The target is an F-box domain-containing protein from Brassicaceae.

Target sequence: MSSPKSSSSESSSPPTSFSSLPFDVALNCWARVSRIHYPTLFLVSKNLRSLIASPELEATRLRIGITEDFVCLDLNKKNPNPSWFILSSTPKQQKLLPIPSFPYQHPKYSTILLVDSLIYIIGGIVNRQRSNRVLILNSLSHQWSSLPNIAPTSSFSSR

Starting minibinder sequence: MSEENSPKKVRLWIEGGEVRVFIYNRETGERTERRLPAPFIPSEEISEVEIILPDPGSEVSDEFLRRVLRLVKEVVEEEEEEE

Structure prediction before any mutation:
């Protein structure tokens, strides 16, 4: 009975009008916001940050027909860092929306993994040599980072 | 058992009036090749387009690929206008 989240999740004293919406209605509203605007939501509140990372929102977006993919474009002639975009796949609007580029050299032919809203770009080729870096693009905040590579594996345990 | 967050990736480029497409799937490394007629002849060489599909169930149809390439053309043409 007291499981309506409006009473338990509203422990803070700011205006509670936002928390009075049914969760399903709120999901439907937020599901219509493009990933290009997620950096703004990421900074607004911890609740919105958690919402945009949530499986429930992703499922709702898919159900209403909104899928957005990440596209990396490399123009060989200009030799700049590859550019990253968000692709909207809705029938009404399709556009490549730019997101900030990695400020250093971006490798080619990397292994790319998506884990918990982070896009990992591992290895690949820079100047015809294998890259030792791991690049990370946060798909929610659109912020870049790089991490020390995993130490060369002299210890194997699979296979 | 492995992580289900492993995306598909699609690599494509335009060569000789054709789009060449490699689709690399999941943890297994399965690869698929496709070719389709290029929807335009670019004025600048496009080295490659890589698409990360976060949803493992996403389809990679000819219509989807052509749509991506037309949008890439628009990006390229916008850069030419700014010069």
């Amino acid at each position: 009975m007291s499981s309506p989240k409006s009473s338990s999740s509203e422990s803070s004293s700011p205006p509670t009008s936002f928390s009075s919406l049914p969760f399903d209605v709120a999901l439907n509203c937020w599901a219509r916001v493009s990933r290009i605007h997620y950096p703004t939501l990421f900074l607004v509140s911890k609740n919105l940050r958690s919402l945009i990372a949530s499986p429930e929102l992703e499922a709702t977006r898919l159900r209403i027909g909104i899928t957005e993919d990440f596209v990396c474009l490399d123009l060989n002639k200009k030799n700049p860092n590859p550019s990253w975009f968000i692709l909207s796949s809705t029938p009404k609007q399709q556009k490549l929306l730019p997101i900030p580029s990695f400020p250093y050299q971006h490798p080619k032919y990397s292994t790319i993994l998506l884990v918990d809203s982070l896009i990992y770009i591992i290895g690949g080729i820079v100047n015809r040599q294998r890259s030792n870096r791991v690049l990370i693009l946060n798909s929610l905040s659109h912020q870049w980072s790089s991490l020390p590579n995993i130490a060369p594996t002299s210890s194997f345990s699979s296979r | 058992m492995s992580e289900e967050n492993s995306p598909k990736k699609v690599r494509l480029w335009i060569e000789g009036g054709e789009v060449r497409v490699f689709i690399y799937n999941r943890e297994t490394g399965e690869r698929t090749e496709r070719r389709l007629p290029a929807p335009f002849i670019p004025s600048e060489e496009i080295s490659e387009v890589e698409i990360i599909l976060p949803d493992p169930g996403s389809e990679v149809s000819d219509e989807f690929l052509r749509r991506v390439l037309r949008l890439v053309k628009e990006v390229v043409e916008e850069e030419e206008e700014e010069e």

All structures and binding outcomes described here are computed predictions, and none has been measured experimentally.

## Design 1: E83Q

Owing to E83Q, the complex is predicted to strengthen. The binder's terminal Glu83 has no stable partner, and the neutral glutamine only grazes target Lys78, so the contacts do not explain the gain. This design becomes the template, the best sequence so far, on which further replacements are made.

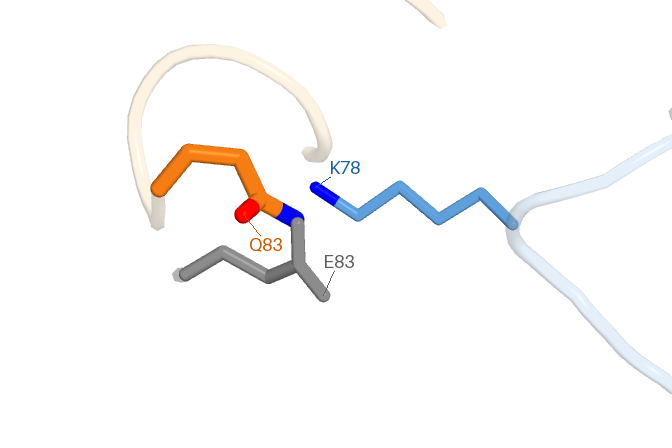
E83Q beside target Lys78, with the old binder laid onto the new pose, the old side chain in gray, the new in orange and the target in blue. In every panel, a dashed line is a polar contact in that particular model; some don't hold up in repeat predictions, and the text doesn't count them.

## Design 2: I52V and D55E

For the I52V and D55E variant, we would expect far weaker binding than the template's. Binder Val52 keeps the backbone hydrogen bond to target Phe70, but packs against Phe70, Trp84 and Ile112 where isoleucine meets Ile112 and Leu114. In the following loop, binder Asp55 forms a salt bridge with target Arg35, whereas Glu55 lies near target Glu58. Altered packing and charge repulsion may both contribute, and neither replacement is kept.

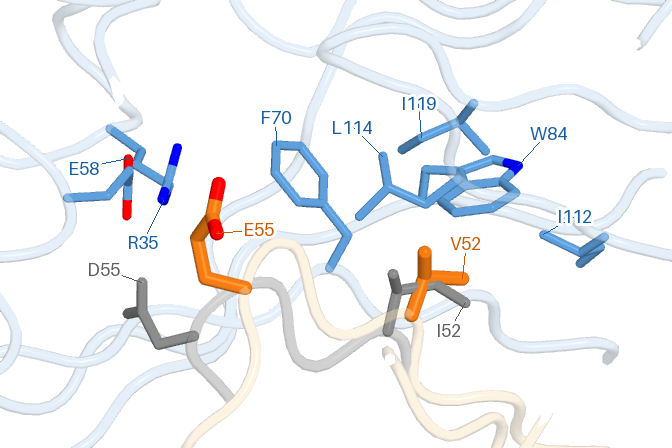
I52V and D55E among target Arg35, Glu58, Phe70, Trp84, Ile112 and Leu114.

## Design 3: E44F and V72I

The binder with E44F and V72I roughly matches the template in predicted affinity. Its loop residue 44 exchanges a glancing contact with target Lys77 for packing against Leu75, while its helix residue 72 reaches target Leu96 as well as Leu73. Packing lost at binder Asp55 and Val75 may offset these hydrophobic gains. The template is unchanged.

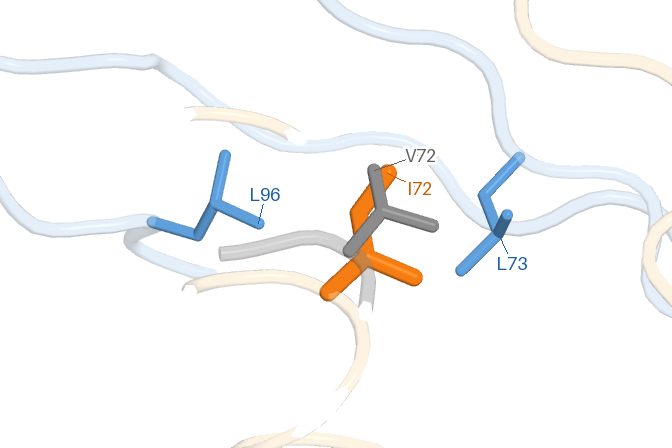
V72I with target Leu73 and Leu96.

## Design 4: E74V

Put simply, E74V makes the modelled binder stick less tightly. Its helical Glu74 skims target Gln94, whereas valine finds no lasting partner. So small a contact explains little, and valine's low helix propensity may matter more. Glutamate is retained.

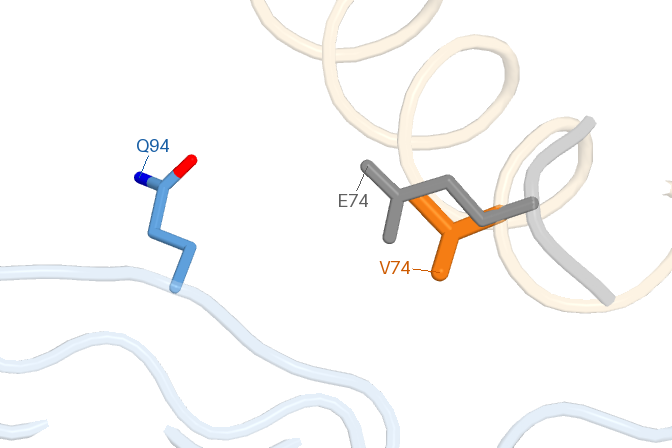
E74V with target Gln94.

## Design 5: L53Y and R67I

L53Y and R67I together seem to diminish predicted affinity. Binder residue 53 leaves target Asp69 to pack against Leu114 and hydrogen-bond to its backbone, while binder Pro7 and Ile52 lose their contacts with that leucine. In the binder's helix, Ile67 rests on target Gln94 but cannot reproduce arginine's hydrogen bond to the Ser88 backbone. Either change could be responsible, and both are dropped.

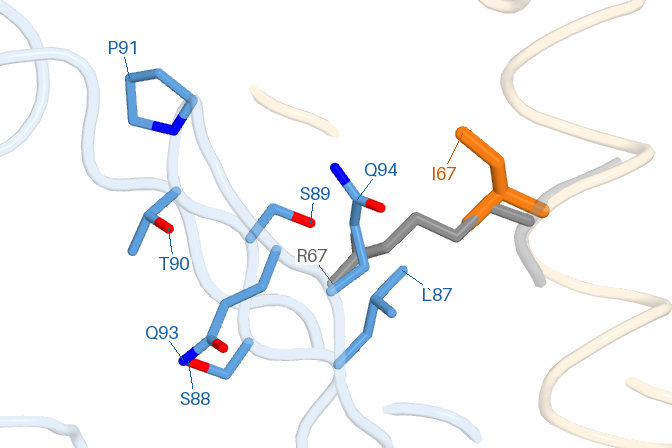
R67I beside target residues including Leu87, Ser88 and Gln94.

## Design 6: E44K

By the model's reckoning, the E44K variant is a weaker binder than the template. Glutamate lightly contacts target Lys77, and lysine just reaches Asn76 instead. A positive charge is plausibly unwelcome near target Lys77 and Lys78, and the replacement is discarded.

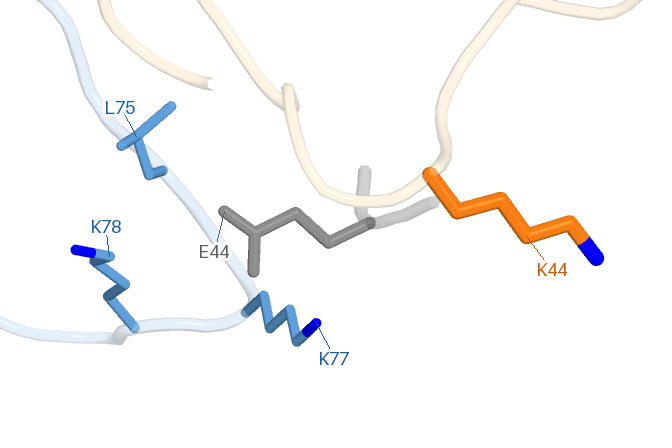
E44K with target Leu75, Lys77 and Lys78.

## Design 7: D55E and F64L

With D55E and F64L, the computed complex weakens greatly. Binder Glu55 keeps the salt bridge to target Arg35 and adds contacts, including a bridge to Arg61, but approaches the acidic Glu58 and Asp69. In the binder's helix, Leu64 only brushes target Leu87, against which phenylalanine packs, and binder Val75 loses target Phe85. Repulsion and looser packing are both plausible causes. The template stands.

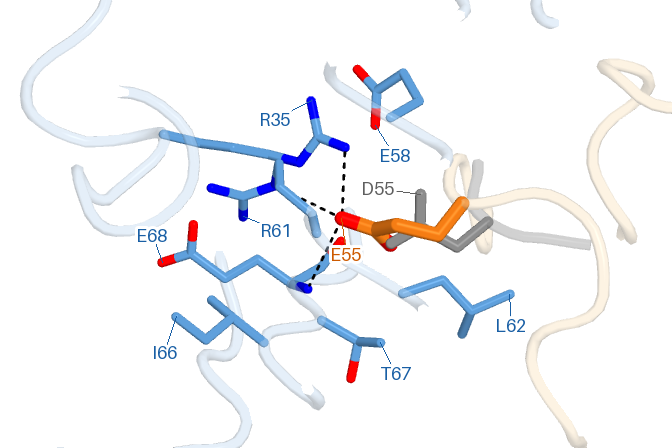
D55E among target residues including Arg35, Glu58, Arg61 and Leu62.

## Design 8: E44D and I46L

For the E44D and I46L variant, we would expect stronger binding than the template's. Binder Asp44 turns a marginal contact with target Lys77 into a salt bridge, while Leu46, like isoleucine, sits loosely along target Leu73 to Leu75. Nearby, target Asp74 gains a hydrogen bond from binder Ser47 and is no longer close to binder Glu48. Better electrostatics is a likely explanation, although neither replacement is tested alone. Both enter the template.

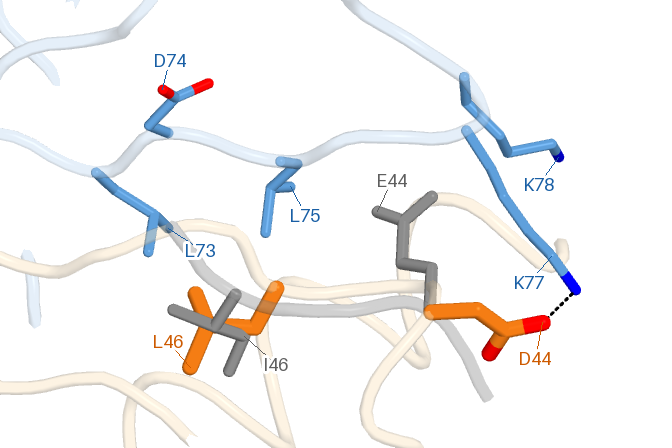
E44D and I46L with target Leu73, Asp74, Leu75, Lys77 and Lys78.

## Design 9: I51E

The binder with I51E is predicted to underperform the template by a wide margin. Its strand residue Ile51 packs against target Val71, whereas the variant cannot be placed on the target reliably. The cost of burying a charge at a hydrophobic site probably accounts for this, and isoleucine stays.

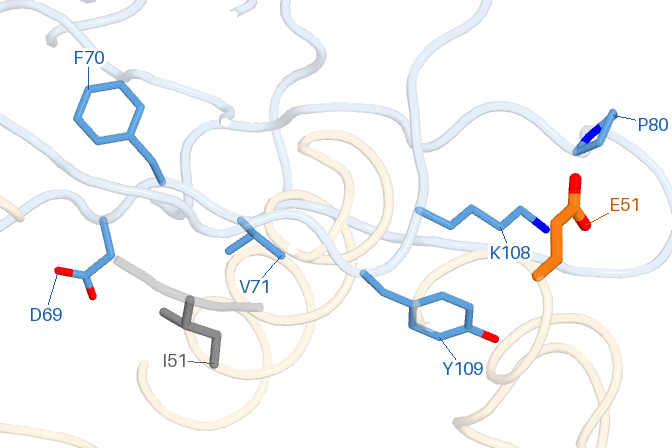
I51E laid onto the earlier design's pose, near target Asp69, Phe70 and Val71.

## Design 10: V72T

V72T leaves the modelled binder sticking about as tightly as before. Threonine resembles valine in shape and packs against the same target Leu73, which may be why its hydroxyl is tolerated. Elsewhere, binder Glu78 gains a salt bridge to target Lys95 as binder Leu71 loses contact with that lysine. The template keeps valine.

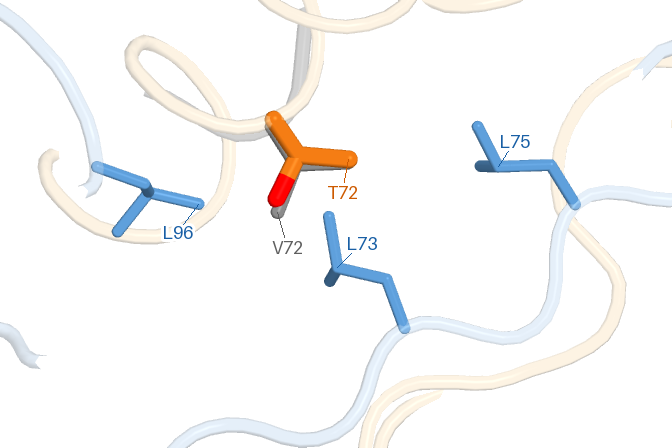
V72T with target Leu73, Leu75 and Leu96.

## Design 11: I52F and L53V

I52F and L53V appear to lower computed affinity. Binder Phe52 preserves the backbone bond to target Phe70 and the packing against Ile112, but loses Leu114. The shorter binder Val53 scarcely reaches target Asp69, on which leucine rests. This stretch of strand presumably fits less closely, and the pair is set aside.

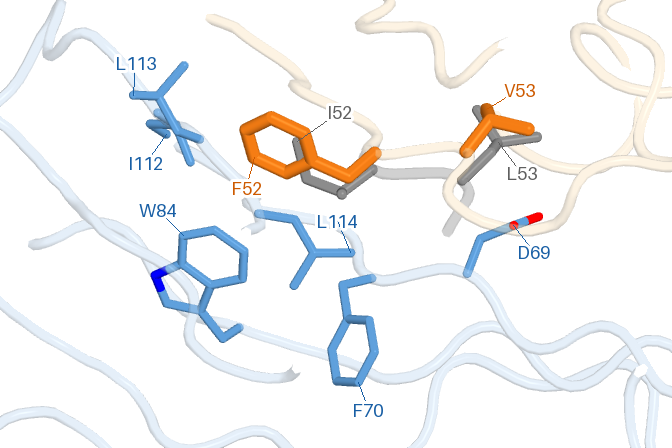
I52F and L53V with target Asp69, Phe70, Trp84 and Ile112 to Leu114.

## Design 12: S43T and E45Q

By the model's reckoning, the S43T and E45Q variant binds far more weakly than the template. Binder residue 43 loses its faint contact with target Asn76. Binder residue 45 gives up a backbone hydrogen bond to the same asparagine for loose contacts, and binder Glu48 again approaches target Asp74. Since glutamine could form the same backbone bond, its loss suggests a shifted loop. Neither replacement is kept.

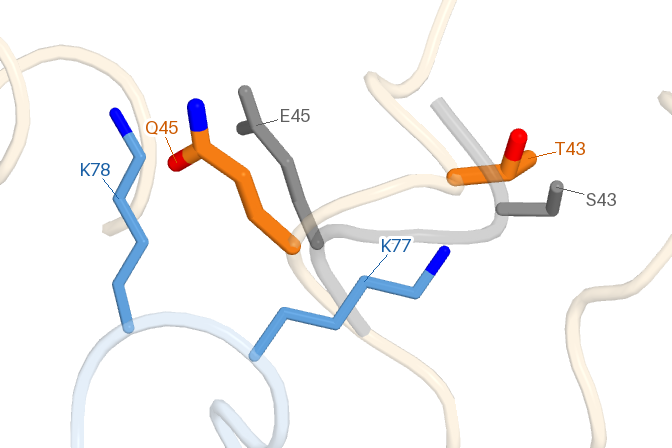
S43T and E45Q with target Lys77 and Lys78.

## Design 13: E50Y

With E50Y, the complex is predicted to remain about as stable as before. Binder Glu50 pairs with the backbone of target Cys72 and packs against Ile112, whereas tyrosine lies against Leu73. New polar contacts elsewhere, including a salt bridge from binder Asp55 to target Arg35, may compensate. The template is unchanged.

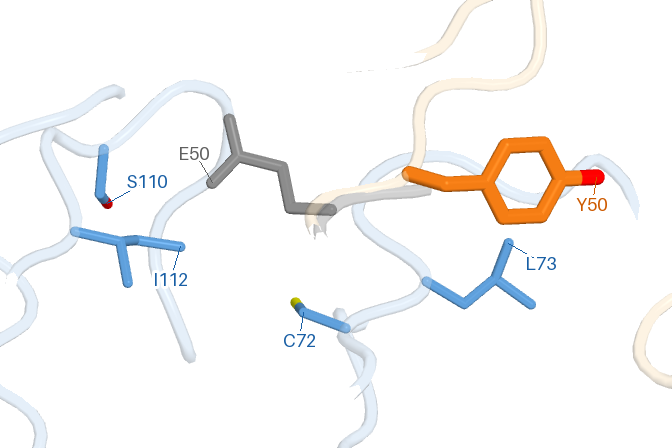
E50Y with target Cys72, Leu73, Ser110 and Ile112.

## Design 14: V49F

For the V49F variant, we would expect much weaker binding than the template's. Binder Val49 only skirts target Val71 to Leu73, while phenylalanine packs against Leu73. Binder Asp55 gains salt bridges, although binder Ser47 loses its packing against target Asp74. These contacts do not explain so large a loss, but the bulky ring may strain the binder's strand. Valine is retained.

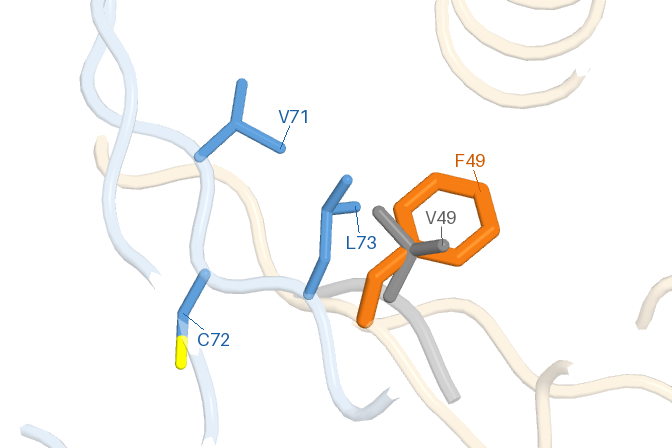
V49F with target Val71, Cys72 and Leu73.

## Design 15: V72I and E80Q

The binder with V72I and E80Q is computed to bind about as well as the template. Its Ile72 meets target Leu73 just as valine does, and its Gln80 forfeits only a slight contact with target Lys78. A new salt bridge between binder Glu45 and target Lys77 brings no evident net benefit, and the pair is not adopted.

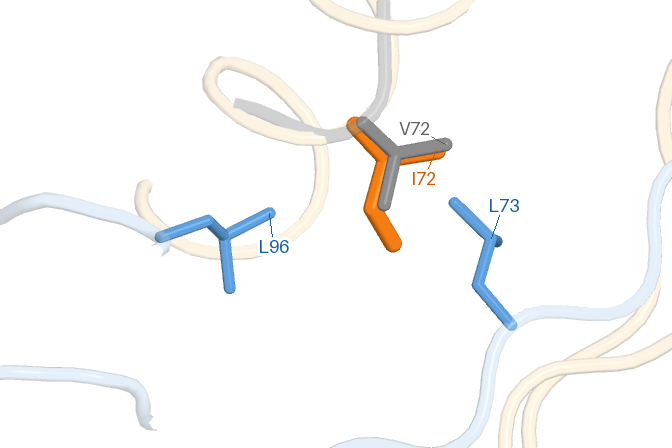
V72I beside target Leu73 and Leu96.

## Design 16: S47R and E48S

Put simply, S47R and E48S make the binder stick more tightly in the prediction. Both positions keep their backbone hydrogen bonds to target Asp74. Where serine offers that aspartate a further hydrogen bond, binder Arg47 forms a salt bridge and extends to hydrogen-bond with target Asn76 and Tyr109, despite the nearby Lys108. Binder Ser48 removes a negative charge from this region, and binder Asp44 gains a backbone hydrogen bond to target Asn76. The richer polar network probably explains the gain, which belongs to the pair, and both are kept.

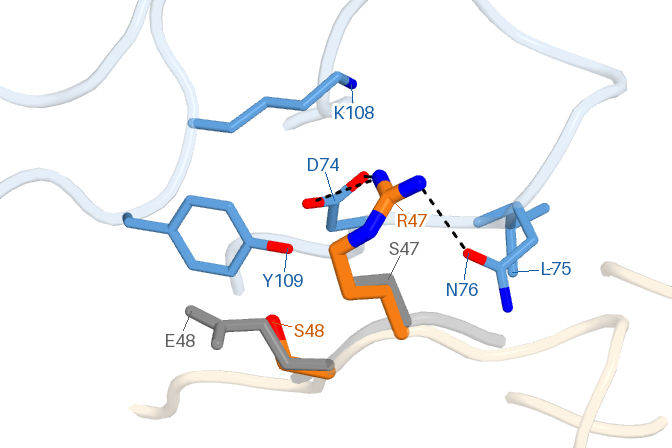
S47R and E48S with target Asp74, Leu75, Asn76, Lys108 and Tyr109.

## The final design and the target's preferences

Design 16 is the best overall, carrying E44D, I46L, S47R, E48S and E83Q. It is predicted to bind far better than the starting design, with a confidently modelled interface.

Final sequence: MSEENSPKKVRLWIEGGEVRVFIYNRETGERTERRLPAPFIPSDELRSVEIILPDPGSEVSDEFLRRVLRLVKEVVEEEEEEQ

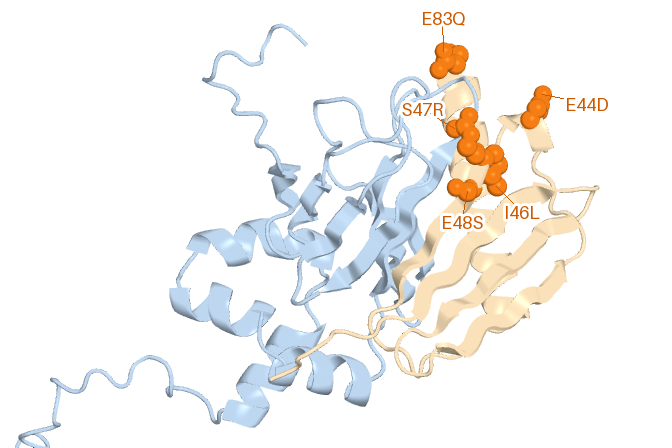
The final complex, with the target in pale blue, the binder in pale orange and side chains that differ from the start as orange spheres.

The predictions favor a binder whose residues 45, 47, 48, 50 and 52 pair backbone to backbone with target Asn76, Asp74, Cys72 and Phe70. Hydrophobic side chains support this pairing, with binder Ile51 on target Val71 and binder Ile52 on target Ile112 and Leu114. From the binder's helix, Phe64, Leu71 and Val75 cover target Leu87, Leu96 and Phe85, while binder position 72 accepts valine, isoleucine or threonine.

Around the start of the binder's pairing strand, the predictions favor complementary charges: Asp44 near target Lys77, introduced with Leu46, and Arg47 against target Asp74, introduced with a neutral Ser48. They also prefer glutamine at the binder's C-terminus. They disfavor lysine at binder position 44, phenylalanine at 49, glutamate at 51 and valine at 74. On the less direct evidence of paired replacements, they also favor leaving binder Ser43, Glu45, Ile52, Leu53, Asp55, Phe64 and Arg67 as they are.